Biochemist: The target is peptidyl-tRNA hydrolase from Staphylothermus marinus, and the binder is an antibody Fv.

The target sequence is: MLRNTEYKQVIIVRTDIKMSKGKLAVQVAHAAVSAAFEAYKKKREWFLEWWATGQKKIVVKGGSERDLLKYAEMAKKKDLPVAIIRDAGLTELPPNTLTAVGIGPGPSRKIDEITGDLKLL

The starting binder is: VH: EVQLVQSGAEVKKPGSSVKVSCKASGYTSPLTVIHWVRQAPGQGLEWIGEILVVVSYTKYNQKFKDRATLTVDKSTSTAYMELSSLRSEDTAVYYCARTDLLSPVLTLDVWGQGTLVTVSS VL: DIQMTQSPSSVSASVGDRVTITCKASQSVGLLLAWYQQKPGKSPKLLIYKGNNLYSGVPSRFSDSGSGTDFTLTISSLQPEDFATYFCQQYASTPLTFGGGTKVEIK

Here is the predicted structure of the unmutated complex.
């Protein structure tokens, strides 16, 4: 009751390329895990609060590689945990293809300044 | 239930090293963090560092970073803290304690019995 | 580093007394504060974590209030087994830091 800060993680996925449902799911998982570990290392309070309150995650449509890198840079400037995911390219995609960016966990309002206008996947 | 059992008391000369063990028995979580905390005679508690066992990821209190080494031997469920270049002010009881990241209790809920390390000439 | 300032350093009290111990953080720790009890020659024992959550087996006479920088541990009716030293500890950021302790002594 005395605390109203909500914590979440937002995963921004590449939408200008085709990925199978399975590949996309794995890329989202990579982004979620990698960004969470960044928070464990550098934003302990945000990680612990998010971890204890259900690990809320939202997946949103991001557009091109250039768009995703822009969101990642905006998140870095706000001192948010960030993970940039590049696929090894063993099957559907060329090597080193950027597929997703994970942001957070962190305060929902702070993340919304970056991703609030992006459509849900 | 988990118990943490530490190695016995040690008497050391200045300039030497000590390695304290902390063996976990009973059920242990796959996402266990082992912390090391010391208490000089009649003094408060001082955190030395922690190790996330599954990946051996360490964080150190900057005060100890150049002298402390935290390790784990997963095959024996034993964590170790080594402190080098010992001085008389390192005389303290050294505790291990754990955090279970899969528990709602996200701080030091189980403590070892302590290991007295005496540094004297 | 977040400094934890605990007061008083000692208190003399009788069985049945209400005892309060304060803990102040040099910067906000949110609700990520814990309280420990330590008896002579023993390791610390967790009492309370994250807000007013009692650890398993801890009697309801122990409670915590506060958030951010200012916290209070209350023992509503002191019992003979409660004579010990009490420490607060923040776990919002590393290094994890403890208050200097409060010794609760029999009057």
């Amino acid at each position: 009751m005395l605390r109203n800060t909500e914590y979440k993680q937002v995963i921004i996925v590449r939408t200008d390329i085709k990925m199978s449902k399975g590949k996309l799911a794995v890329q989202v998982a990579h982004a979620a895990v990698s960004a969470a570990f960044e928070a464990y290392k550098k934003k302990r309070e945000w990680f612990l609060e998010w971890w204890a309150t259900g690990q809320k995650k939202i997946v949103v449509k991001g557009g091109s590689e250039r768009d995703l890198l822009k969101y990642a840079e905006m998140a870095k400037k706000k001192d948010l945990p960030v993970a940039i995911i590049r696929d090894a390219g063993l099957t559907e995609l060329p090597p080193n293809t950027l597929t997703a960016v994970g942001i957070g966990p962190g305060p929902s309002r702070k993340i919304d300044e970056i991703t609030g206008d992006l459509k849900l996947l | 239930e988990v118990q943490l059992v530490q190695s016995g008391a040690e008497v050391k000369k200045p300039g030497s090293s000590v390695k304290v063990s902390c063996k976990a028995s009973g059920y242990t979580s796959p996402l266990t963090v082992i912390h090391w905390v010391r208490q000089a005679p009649g003094q408060g508690l001082e955190w030395i560092g922690e190790i996330l066992v599954v990946v051996s990821y360490t964080k150190y209190n900057q005060k100890f970073k150049d002298r402390a080494t935290l390790t784990v031997d997963k095959s024996t469920s034993t964590a170790y803290m080594e402190l080098s270049s010992l001085r008389s002010e390192d005389t303290a009881v050294y505790y291990c304690a754990r955090t279970d990241l899969l528990s709602p209790v996200l701080t030091l809920d189980v403590w070892g019995q302590g290991t007295l390390v005496t540094v004297s000439s | 580093d977040i400094q934890m300032t605990q007061s008083p350093s000692s208190v003399s009290a009788s069985v049945g007394d209400r005892v309060t111990i304060t803990c102040k953080a040099s910067q906000s720790v949110g609700l990520l504060l814990a309280w420990y009890q330590q008896k002579p020659g023993k390791s610390p024992k967790l009492l309370i974590y994250k807000g007013n959550n009692l650890y398993s087996g801890v009697p309801s006479r122990f409670s915590d209030s506060g958030s951010g920088t200012d916290f209070t541990l209350t023992i509503s009716s002191l019992q003979p087994e409660d004579f010990a030293t009490y420490f607060c500890q923040q776990y919002a950021s590393t290094p994890l830091t403890f208050g200097g302790g409060t010794k609760v002594e029999i009057k």

Where does the antibody sit?

Structural biologist: On a mostly helical surface, where the target's Phe37, Tyr40, Leu48 and Trp51 lie among charged residues, including Arg44, Glu45 and Glu49. All structures and binding changes here are computed predictions rather than measurements. HC and LC mark the antibody's heavy and light chains, each numbered sequentially.

Biochemist: The first candidate combines HC Glu50 to Trp with LC Lys50 to His. What happens?

Structural biologist: Predicted affinity decreases sharply. Originally, HC Glu50 in CDR-H2 hydrogen-bonds to target Tyr40 and forms a salt bridge with target Arg44, while LC Lys50 in CDR-L2 pairs with target Glu49. Removing both charge pairs may be the problem, but the candidate cannot be placed reliably. The starting design remains the current lead.

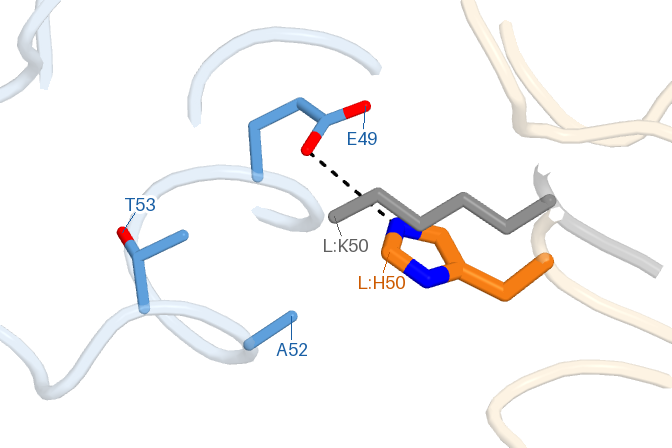
LC Lys50 to His is shown near target Glu49, Ala52 and Thr53, with the old side chain gray, the new one orange and target residues blue. Throughout, dashed lines are the polar contacts of just the one model drawn; the description keeps to bonds found in a majority of the models.

Biochemist: What about HC Glu50 to Trp with HC Tyr57 to Trp?

Structural biologist: That pair is predicted to be very damaging. It removes the acidic partner of target Arg44 and enlarges a CDR-H2 ring that rests against target Phe37, Tyr40 and Lys41. The pose is again too uncertain to interpret, and neither replacement is isolated.

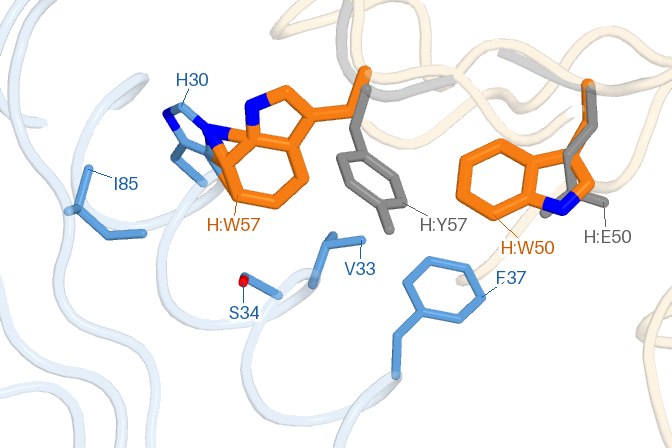
HC Glu50 to Trp and HC Tyr57 to Trp appear near target His30, Val33, Ser34, Phe37 and Ile85, with the old binder overlaid on the new pose.

Biochemist: And HC Leu101 to Phe with LC Ala92 to Tyr?

Structural biologist: Together they are expected to hurt considerably. In CDR-H3, HC Phe101 keeps the backbone hydrogen bond to target Trp51 and adds hydrophobic packing. In CDR-L3, LC Tyr92 packs against and hydrogen-bonds to target Glu45, but alanine's backbone-to-backbone bond with that residue disappears. That loss may outweigh the added contacts.

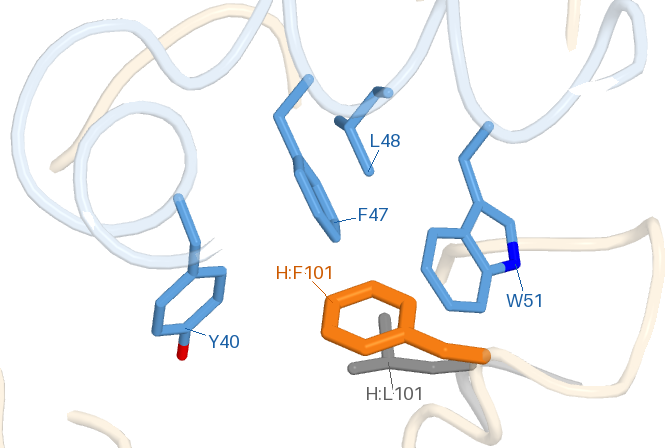
HC Leu101 to Phe is shown with target Tyr40, Phe47, Leu48 and Trp51.

Biochemist: How does LC Thr94 to Val fare?

Structural biologist: It is predicted to be tolerated, without a gain, so it is not adopted. This CDR-L3 threonine rests against target Arg44, which the similarly sized valine only grazes. The hydroxyl seems dispensable.

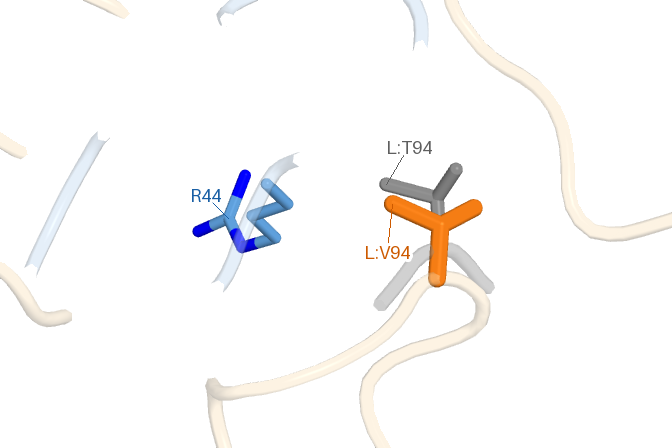
LC Thr94 to Val is shown beside target Arg44.

Biochemist: What does HC Tyr57 to Phe do?

Structural biologist: Predicted affinity is essentially unchanged, and the current lead stands. Both rings lie against target Phe37, Tyr40 and Lys41, suggesting that this packing needs no hydroxyl.

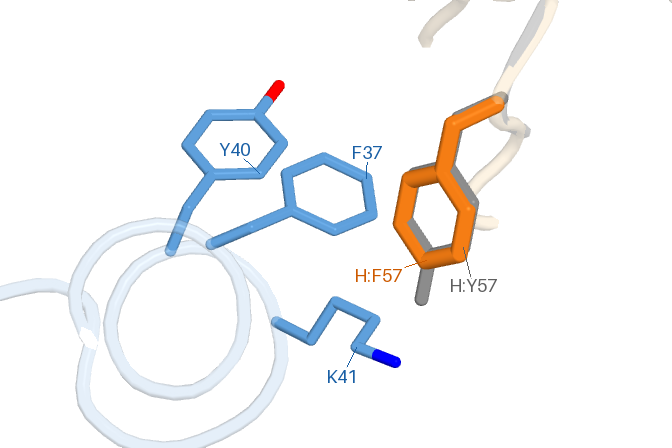
HC Tyr57 to Phe appears with target Phe37, Tyr40 and Lys41.

Biochemist: And LC Leu96 to Trp?

Structural biologist: It is about level by the score and is set aside. Either side chain at this CDR-L3 position only brushes target Arg44, so the extra bulk apparently finds little to grip. Elsewhere, contacts are both gained and lost.

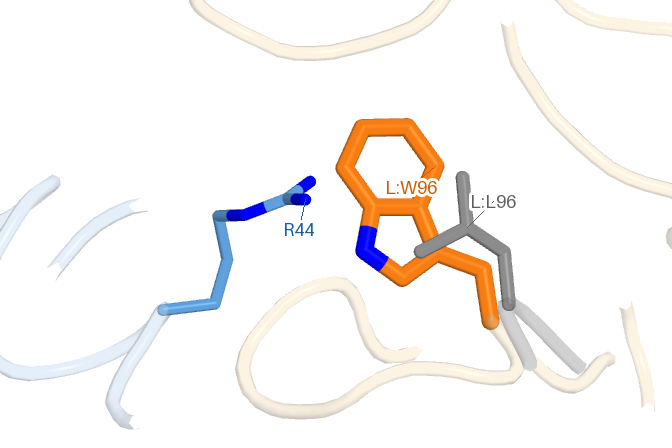
LC Leu96 to Trp is drawn near target Arg44.

Biochemist: What about LC Lys50 to Arg?

Structural biologist: That is predicted to improve binding, and the candidate becomes the current lead. Arginine preserves the salt bridge to target Glu49 and also reaches target Ala52. HC Leu106 and LC Leu32 gain packing against target Ala52 and Glu49 respectively, though HC Leu31 leaves target Trp51. The longer, flat-ended side chain probably fills this space better while supplying the same charge.

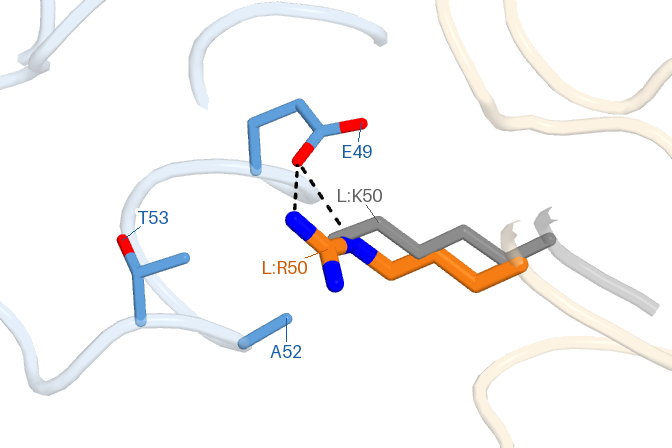
LC Lys50 to Arg is shown with target Glu49, Ala52 and Thr53.

Biochemist: How does LC Leu96 to Glu compare?

Structural biologist: It is expected to help slightly and is carried forward. Like leucine, glutamate hardly meets target Arg44 in this model, so direct contacts do not explain the gain. Attraction between nearby opposite charges might.

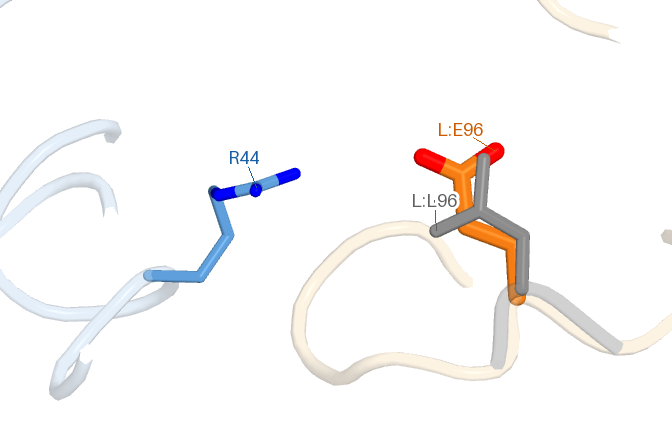
LC Leu96 to Glu appears beside target Arg44.

Biochemist: What happens with HC Leu101 to Val and LC Gly30 to Arg?

Structural biologist: The combination is predicted to impair binding severely. HC Val101 retains the backbone bond to target Trp51, but its packing shifts from target Tyr40 to Phe47 and Trp51. In CDR-L1, where glycine scarcely reaches target Glu45, LC Arg30 forms a salt bridge with it and hydrogen-bonds to target Thr5 and Tyr7. LC Ala92 loses its packing on that glutamate. These contacts do not readily explain so large a drop, and either replacement could be responsible.

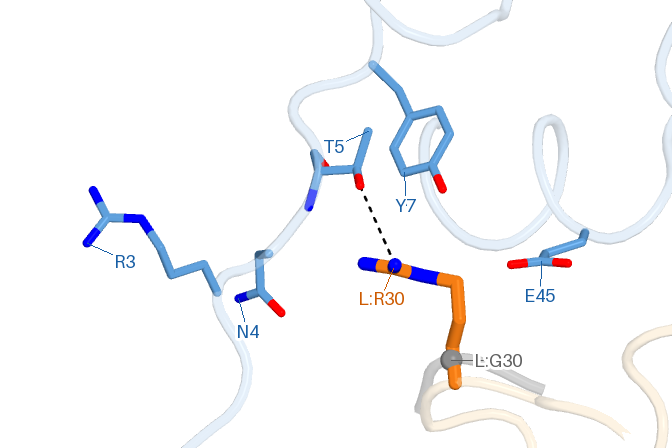
LC Gly30 to Arg is shown with target Arg3, Asn4, Thr5, Tyr7 and Glu45.

Biochemist: And LC Ala92 to Tyr alone?

Structural biologist: By the score, it is far inferior to the current lead. Tyrosine still touches target Glu45, but the backbone-to-backbone hydrogen bond is gone, and HC Tyr57 loses contact with target Tyr40. I infer that a small side chain lets the two backbones approach closely.

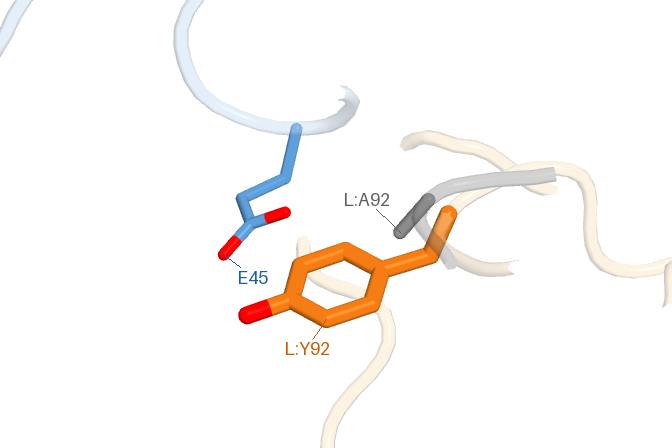
LC Ala92 to Tyr is drawn beside target Glu45.

Biochemist: What about HC Tyr57 to Asp with LC Ala92 to Gln?

Structural biologist: Predicted affinity decreases steeply. HC Asp57 keeps contact with target Phe37 but gives up the ring's packing against target Tyr40 and Lys41. LC Gln92 hydrogen-bonds to target Glu45, yet the bond between their backbones is lost. Either loss could matter.

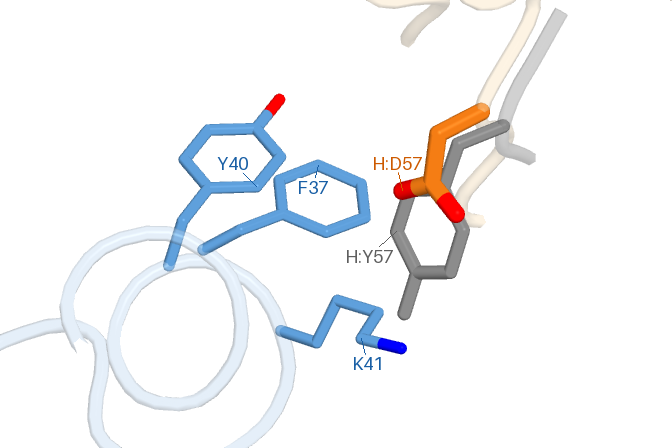
HC Tyr57 to Asp appears with target Phe37, Tyr40 and Lys41.

Biochemist: How does HC Val33 to Trp fare?

Structural biologist: It is predicted to be highly damaging. Valine in CDR-H1 only skims target Tyr40, whereas tryptophan hydrogen-bonds to it and packs against both it and target Phe47. Those gains leave the result unexplained, although the large ring might crowd the interface.

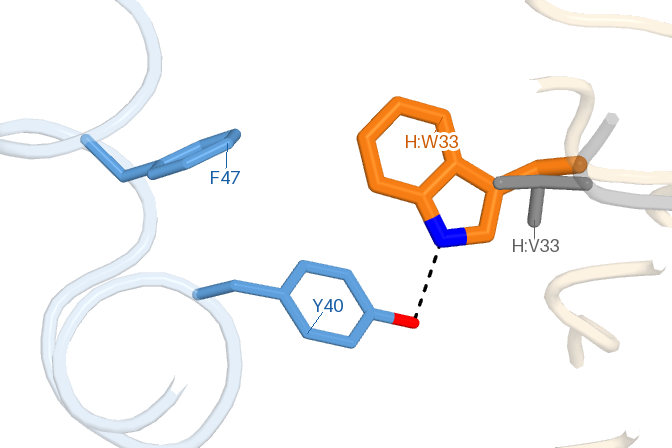
HC Val33 to Trp is shown with target Tyr40 and Phe47.

Biochemist: And LC Gly30 to Ser with LC Thr94 to Val?

Structural biologist: This pair is predicted to be advantageous, and both enter the current lead. Where glycine offers little, LC Ser30 packs against target Glu45 and Glu49 and hydrogen-bonds to the latter. The backbone of LC Leu31 also gains a bond to target Glu49. LC Val94 rests against target Arg44, which threonine only grazes in the preceding lead. Valine's earlier neutrality hints that the small, polar serine contributes more, but the background differs, so the credit stays with the pair.

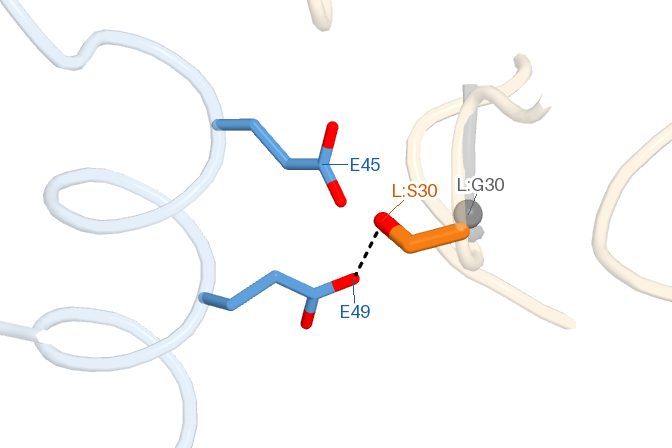
LC Gly30 to Ser appears with target Glu45 and Glu49.

Biochemist: What about LC Ser30 to Tyr with LC Ala92 to Arg?

Structural biologist: They are expected to hurt greatly. LC Tyr30 hydrogen-bonds to target Glu45 instead of Glu49, and LC Leu31 loses its backbone bond. LC Arg92 gains a salt bridge to target Glu45 but loses the backbone pairing. Larger side chains may disrupt these close hydrogen bonds even when the charge suits the target.

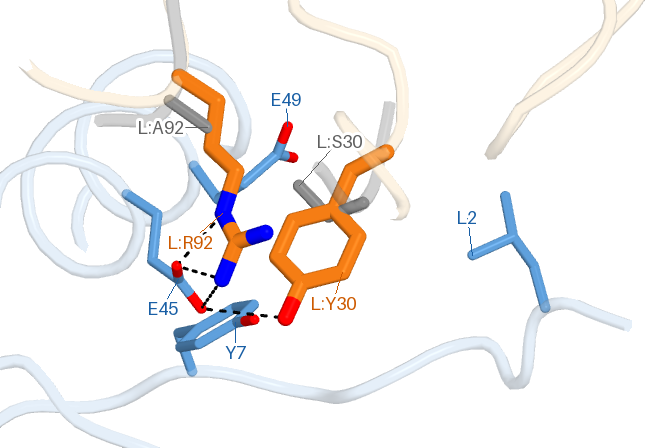
LC Ser30 to Tyr and LC Ala92 to Arg are shown with target Leu2, Tyr7, Glu45 and Glu49.

Biochemist: And LC Arg50 to Lys?

Structural biologist: The reversal is predicted to impair binding, so arginine stays. Lysine keeps the salt bridge to target Glu49, but both it and HC Leu106 lack contact with target Ala52. The packing of LC Ser30 and the backbone bond of LC Leu31 to target Glu49 also vanish. This supports a role for arginine's shape beyond its charge.

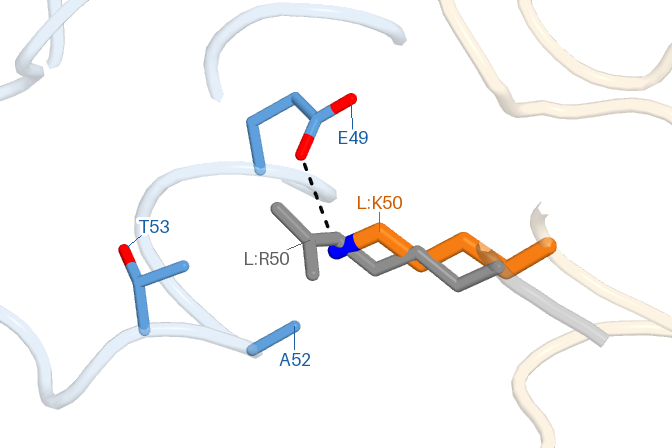
LC Arg50 to Lys is drawn with target Glu49, Ala52 and Thr53.

Biochemist: Which design is best overall?

Structural biologist: The one carrying LC Gly30 to Ser, LC Lys50 to Arg, LC Thr94 to Val and LC Leu96 to Glu, with HC unchanged. Its predicted affinity is far above the starting design's. The interface is modelled confidently, and here LC Glu96 does form a salt bridge with target Arg44.

Its sequence is: VH: EVQLVQSGAEVKKPGSSVKVSCKASGYTSPLTVIHWVRQAPGQGLEWIGEILVVVSYTKYNQKFKDRATLTVDKSTSTAYMELSSLRSEDTAVYYCARTDLLSPVLTLDVWGQGTLVTVSS VL: DIQMTQSPSSVSASVGDRVTITCKASQSVSLLLAWYQQKPGKSPKLLIYRGNNLYSGVPSRFSDSGSGTDFTLTISSLQPEDFATYFCQQYASVPETFGGGTKVEIK

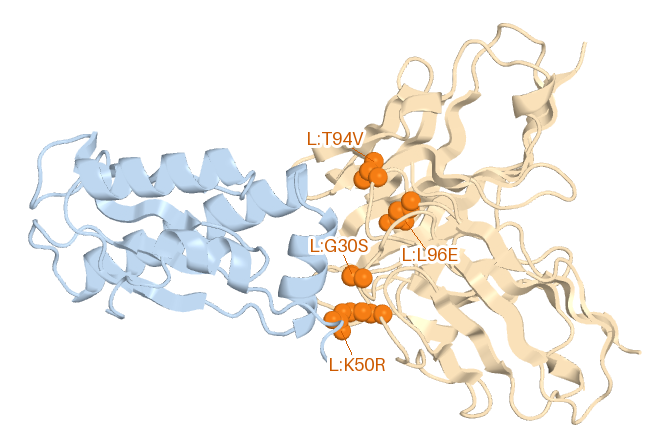
The whole final complex shows the target in pale blue, the binder in pale orange and side chains that differ from the start as orange spheres.

Biochemist: So what does this target want from a binder?

Structural biologist: The predictions favor matched charges around a hydrophobic patch. Acidic HC Glu50 and LC Glu96 face target Arg44, while LC Arg50 pairs with target Glu49 and reaches target Ala52. HC Leu52, HC Val55 and tyrosine or phenylalanine at HC position 57 cover target Phe37, Tyr40 and Lys41. HC Leu106 and LC Leu32 supply nonpolar packing around target Leu48, and the backbone of HC Leu101 bonds to target Trp51.

Near target Glu45 and Glu49, they favor small residues that allow close hydrogen bonds, namely LC Ser30 and LC Ala92. They argue against bulk at LC position 92 and tryptophan at HC position 33. Large residues at LC position 30 and tryptophan at HC position 50 also look unfavorable, though that evidence comes only from paired replacements. Extra contacts alone are a poor guide here, especially when they cost the backbone bond to target Glu45.